The target is a tail assembly protein.

Target sequence: MTTNSPVVVTMKDIRACKMCSGGTRDFFRRHNMDWSKFLAEGLPEEQFIATGDAMAMQVVNKARERHGR

Starting nanobody, numbered sequentially like the target: QVQLVESGGGSVQPGESLRLSCQASGRISSFIAMAWYRQAPGKQRELVARILSSGSTMYGDSAWGRFTISRDNTRNTVYLQMTSLNVEDTAVYYCNGVRYRGSSYTGIDQYWGRGTQVTVSS

All structures here are computed, so read every effect on binding as a prediction rather than a measurement.

## CDR1 and CDR2 together

Is Ile32→Val + Ala33→Met + Arg50→Leu + Leu52→Ile a gain-of-affinity combination? No, predicted affinity falls sharply. Originally, Ile32 rests on the target's Ile49 and Ala33 on its Ala50, while Arg50 hydrogen-bonds to its His31. The mutant has no reliable docking arrangement, and the blame cannot be divided among its mutations.

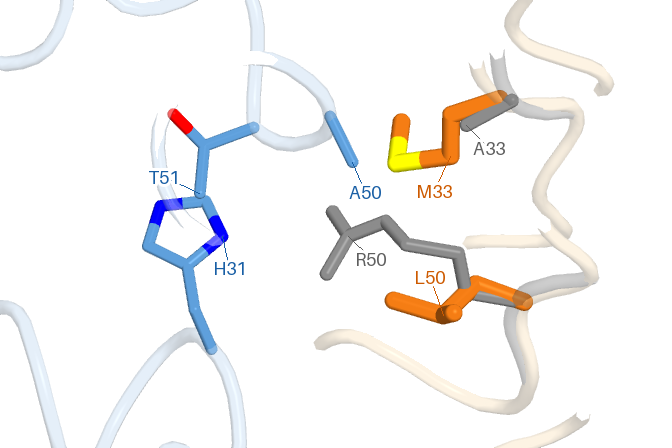
Arg50→Leu + Ala33→Met overlaid on the earlier pose near target His31 and Ala50, with old side chains gray, new ones orange and target residues blue. The close-ups each come from a single predicted structure, whose polar contacts are dashed; only those that persist from model to model count as bonds in the text.

## Glutamate at 108

Which way does Ile108→Glu shift affinity? Steeply downward, the prediction says. In CDR3, Ile108 lies against the target's Gly52, but glutamate finds no lasting contact. Binder Tyr105 reaches the target's Met57 yet loses its backbone hydrogen bond to Arg64. A charge probably suits this spot poorly.

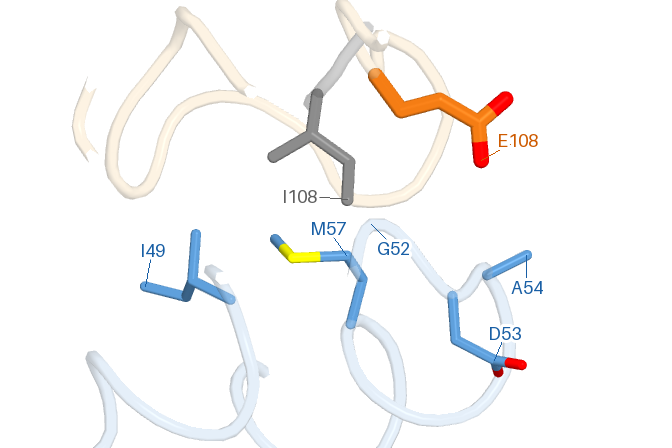
Ile108→Glu near target Ile49, Gly52 and Met57.

## CDR2 and CDR3 together

Should Arg50→Ser + Tyr59→Val + Val98→Glu + Gln110→Met count as a gain-of-binding mutant? No, it is expected to lose binding badly, and no convincing complex emerges. It replaces Arg50 along with Val98 and Gln110, which both touch the target's Gly52, so several causes are possible.

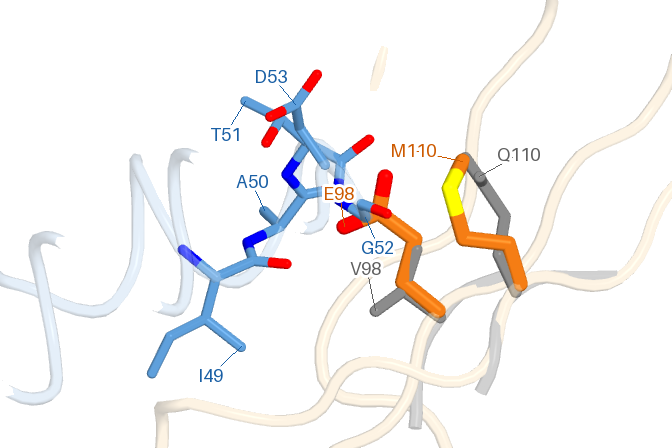
Val98→Glu + Gln110→Met overlaid on the earlier pose near target Gly52 and Asp53.

## Glutamine at 58

Is Met58→Gln a gain-of-affinity mutation? No, it reduces predicted affinity. Met58 in CDR2 leans on the target's Gln47, which the more polar glutamine only grazes. Binder Tyr100 also loses its hydrogen bond to target Arg64. New contacts from framework Tyr37 and Gln44 to the target's His31 and Arg30 apparently cannot compensate.

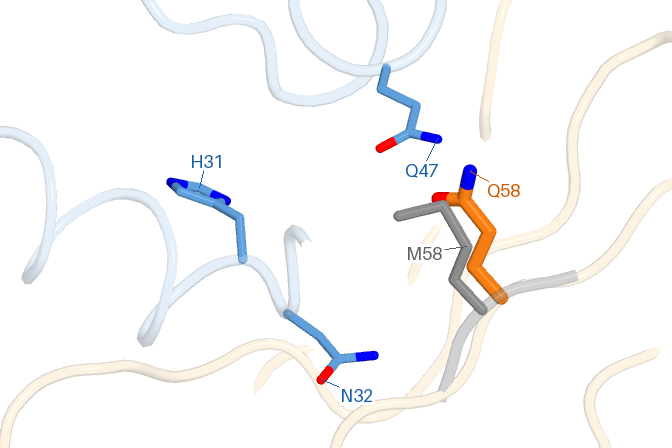
Met58→Gln near target His31, Asn32 and Gln47.

## Methionine at 108

In which direction does Ile108→Met move affinity? It likely drops. Methionine reaches beyond the target's Gly52 to Ile49 and Met57, and the same framework contacts appear. However, binder Tyr100 and Tyr105 both lose their hydrogen bonds to target Arg64, which may outweigh the extra packing.

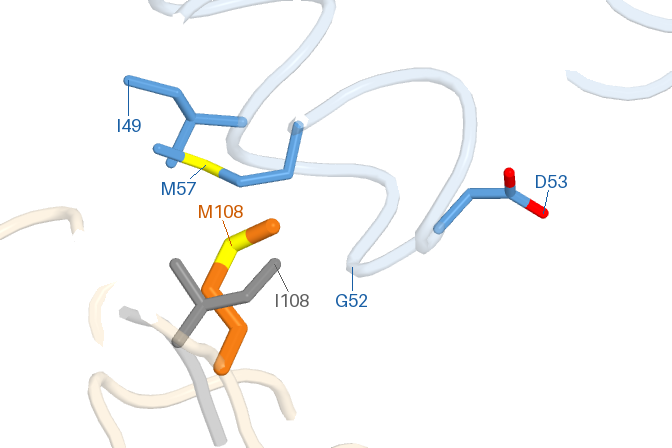
Ile108→Met near target Ile49, Gly52 and Met57.

## Leucine at 108

Should Ile108→Leu be considered a gain-of-binding mutation? Yes, it gains modeled binding and becomes the baseline. Like methionine, leucine covers the target's Ile49, Gly52 and Met57 and brings in the framework contacts. This time both bonds to Arg64 survive, suggesting that leucine fits the nonpolar patch without disturbing the loop.

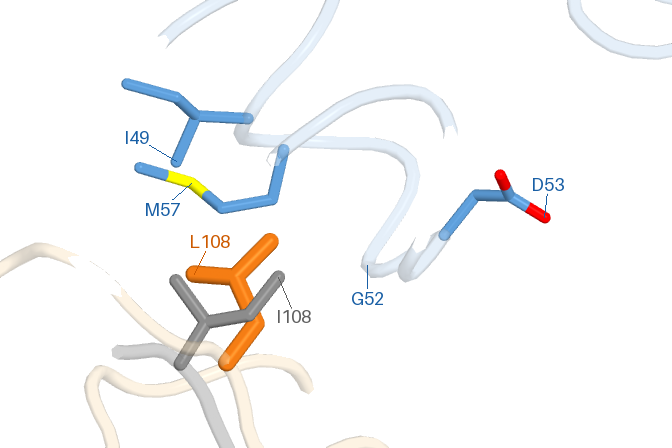
Ile108→Leu near target Ile49, Gly52 and Met57.

## Valine at 50

Does Arg50→Val improve affinity? No, the predicted loss is large. In this baseline, CDR2's Arg50 lies against the target's Ala50 and hydrogen-bonds to its backbone. Valine is short and its side chain cannot donate that bond, which may be why the mutant finds no dependable pose.

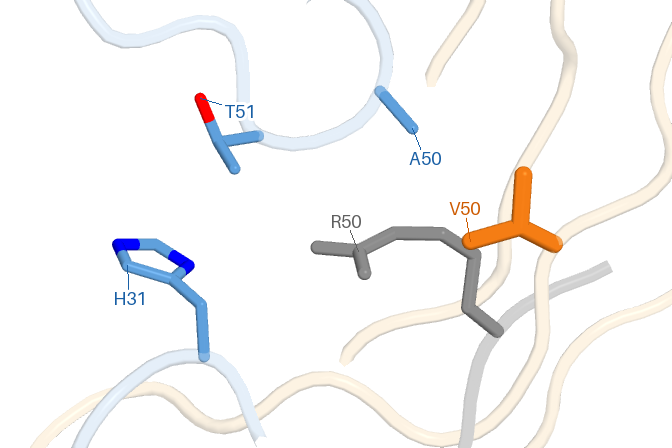
Arg50→Val near target His31, Ala50 and Thr51.

## Along CDR3

Which way does Val98→Ile + Tyr100→Ile + Tyr105→Gly + Leu108→Glu shift affinity? Far downward, by prediction. Ile98 adds contact with the target's Ala50, and Gly105 keeps the backbone bond to its Arg64. But Ile100 cannot bond to Arg64, Glu108 gives up target Ile49 and Met57, and several framework contacts disappear. Glutamate is a suspect, given its earlier showing, though it is not isolated here.

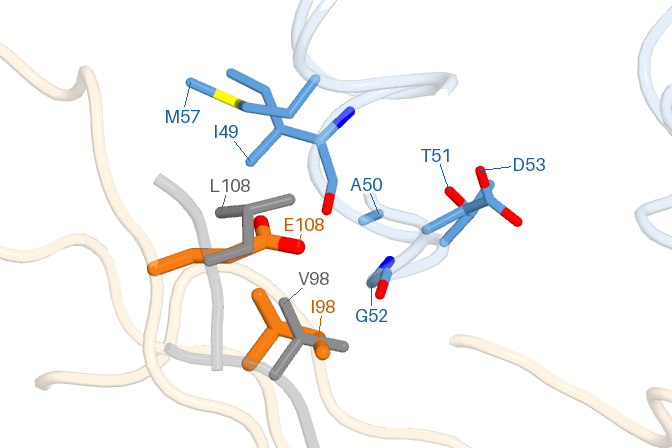
Leu108→Glu + Val98→Ile near target Ile49, Ala50, Gly52 and Met57.

## Phenylalanine at 52

Is Leu52→Phe a gain-of-binding mutation? Yes, computed binding improves, and the baseline adopts it. Leu52 in CDR2 only brushes the target's Ala50, whereas phenylalanine settles against both Glu46 and Ala50. The broad ring seems to span a gap that leucine leaves open along this helix.

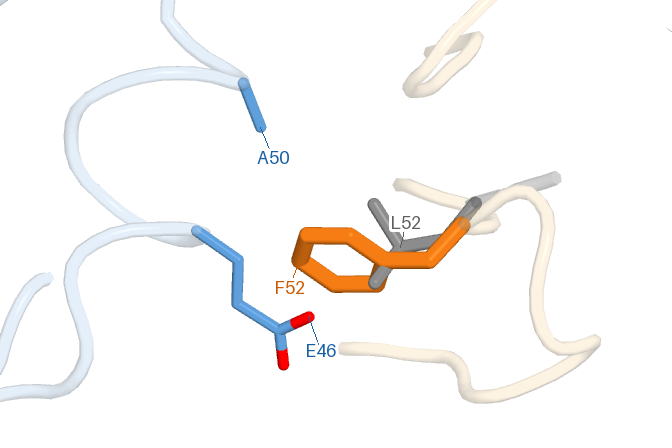
Leu52→Phe beside target Glu46 and Ala50.

## Phenylalanine at 50

Is Arg50→Phe a gain-of-affinity mutation? No, predicted affinity collapses, and the docking becomes uncertain. Phenylalanine offers bulk but cannot replace arginine's hydrogen bond to the backbone of target Ala50. With valine also faring badly, the position probably needs arginine's flexible reach or polar tip.

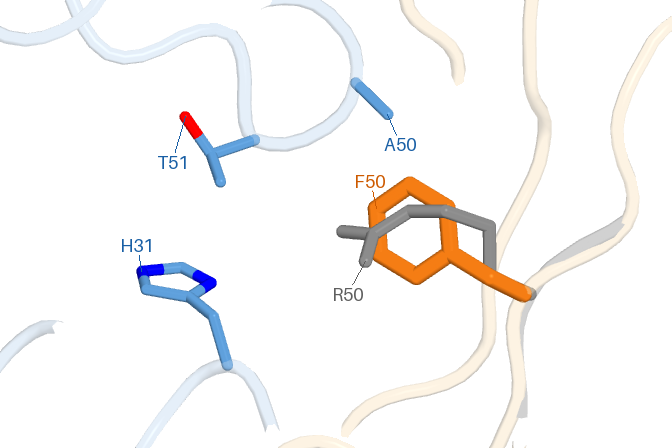
Arg50→Phe overlaid on the earlier pose near target His31, Ala50 and Thr51.

## Aspartate at 108

Where does Leu108→Asp take affinity? Sharply downward in the model. Aspartate holds none of leucine's contacts with the target's Ile49, Gly52 and Met57. Binder Tyr105 and Thr106 also lose their backbone bonds to target Arg64 and Asn61, despite new packing by Phe52 and Tyr105. Again, an acid appears mismatched to this greasy patch.

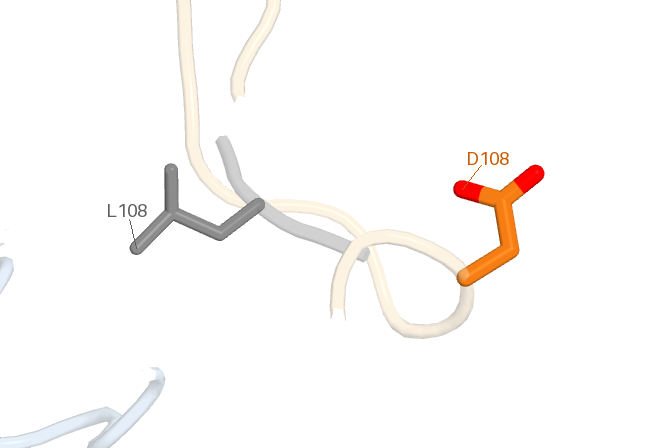
Leu108→Asp, with the old binder overlaid on the new pose and no target residue close enough to draw.

## Position 59 with CDR3

Should Tyr59→Val + Thr106→His + Gly107→Glu + Gln110→Asn count as a gain-of-binding mutant? Yes, it is predicted to bind better, and all four mutations join the baseline. Val59 retains the backbone bond to the target's Asn32, and Asn110 the bond to its Gly52. Glu107, like glycine, just skims target Met57. His106 keeps its backbone bond to target Asn61 and now also rests against it, a plausible contribution that is not tested alone.

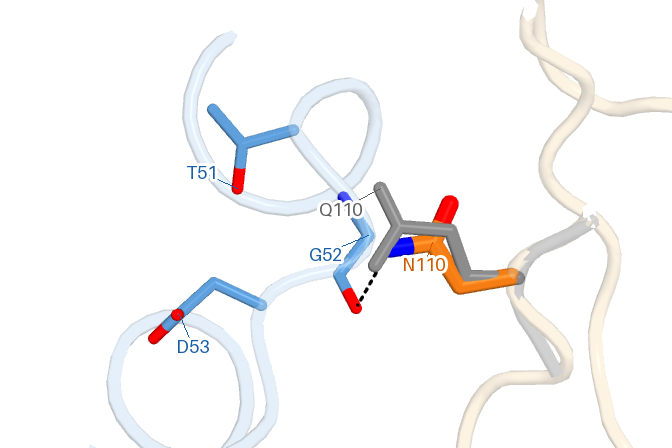
Gln110→Asn near target Thr51, Gly52 and Asp53.

## Arginine at 100

Does Tyr100→Arg raise affinity? No, it lowers the predicted value. Tyrosine hydrogen-bonds to the target's Arg64, while arginine makes no stable contact, perhaps because the two positive charges repel. Binder Tyr105 and His106 lose their backbone bonds too, and Leu108 slips off target Gly52.

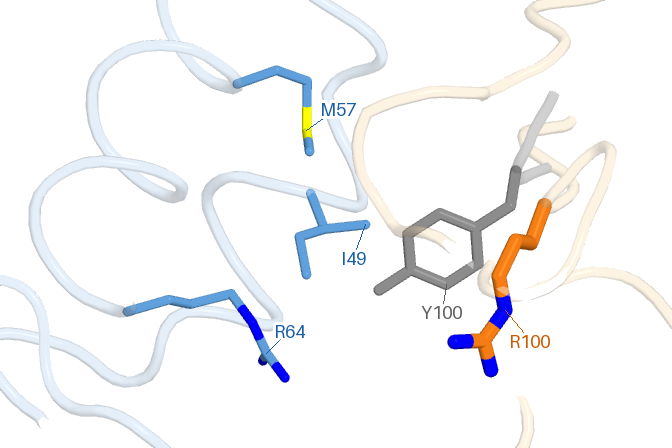
Tyr100→Arg near target Ile49, Met57 and Arg64.

## Positions 50, 52, 108 and 110

Which way does Arg50→Leu + Phe52→Ser + Leu108→Ile + Asn110→Asp move affinity? It likely plunges, and no trustworthy pose remains. The mutant removes two side chains that contact the target's Ala50 and alters two that cover its Gly52. Losing Arg50 might be enough, but the effects cannot be separated.

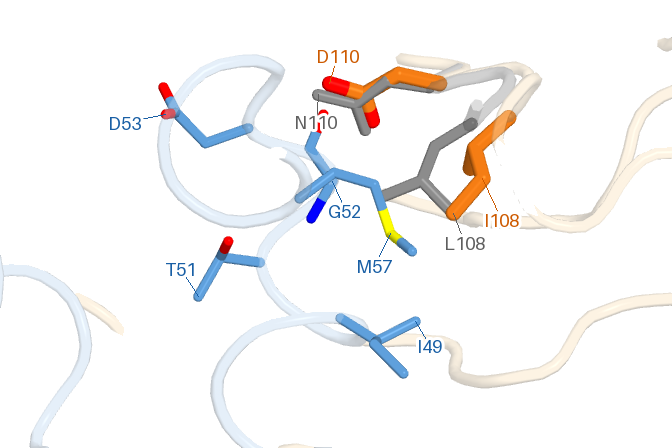
Leu108→Ile + Asn110→Asp overlaid on the earlier pose near target Ile49, Gly52 and Met57.

## Threonine at 59

Should Val59→Thr be considered a gain-of-binding mutation? No, predicted binding is about the same, so valine stays. This CDR2 position bonds to the target's Asn32 through its backbone, which tyrosine, valine and threonine all provide.

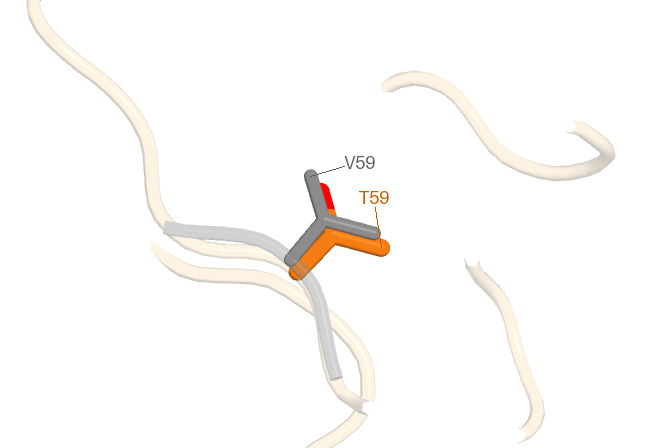
Val59→Thr, with no target residue close enough to draw.

## Leucine at 52

Is Phe52→Leu a gain-of-affinity mutation? No, computed affinity drops steeply. Leucine loses the target's Glu46 and scarcely reaches its Ala50, while binder Met58 comes away from target Gln47. The ring may therefore support neighboring contacts as well as making its own.

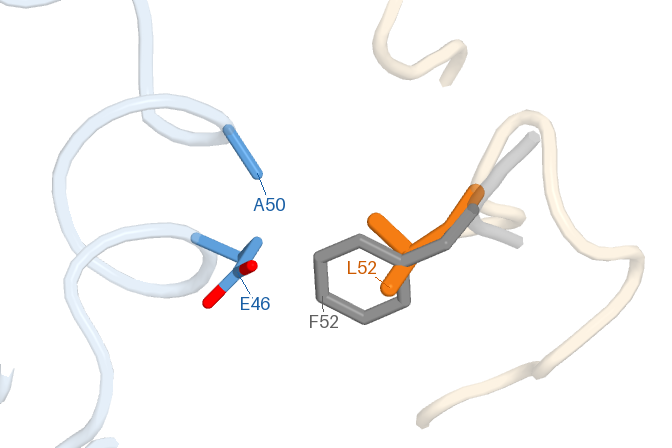
Phe52→Leu beside target Glu46 and Ala50.

## What the predictions favor

The best design carries Leu52→Phe + Tyr59→Val + Thr106→His + Gly107→Glu + Ile108→Leu + Gln110→Asn. It has a confidently modeled interface and is predicted to bind far better than the start.

Its sequence: QVQLVESGGGSVQPGESLRLSCQASGRISSFIAMAWYRQAPGKQRELVARIFSSGSTMVGDSAWGRFTISRDNTRNTVYLQMTSLNVEDTAVYYCNGVRYRGSSYHELDNYWGRGTQVTVSS

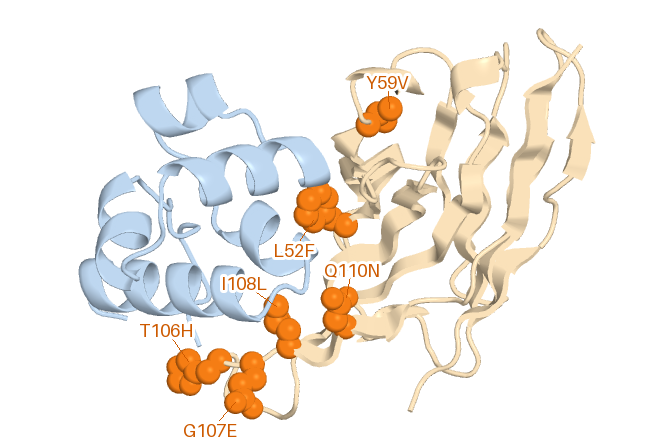
The final complex, with the target pale blue, the binder pale orange and the changed side chains as orange spheres.

The predictions favor close packing over the target's Glu46 to Met57 stretch. In the binder, that means an aromatic ring at 52 against target Glu46 and Ala50, methionine at 58 against Gln47, and leucine at 108 across Ile49, Gly52 and Met57. Binder Ile32, Ala33 and Val98 complete the cover, though none is varied alone.

Hydrogen bonds secure this packing. The models favor keeping binder Arg50 for the backbone of target Ala50 and Tyr100 for Arg64. The backbones of binder residues 59, 105 and 106 engage target Asn32, Arg64 and Asn61, and position 59 tolerates different side chains. Binder Asn110 bonds to target Gly52, while framework Tyr37, Gln44 and Leu47 hold the target's Arg29 to His31.

The predictions argue against replacing Arg50, shrinking Phe52, or putting an acid at 108, glutamine at 58 or arginine at 100. Extra packing looks like a poor trade when it costs the bonds to the target's Arg64.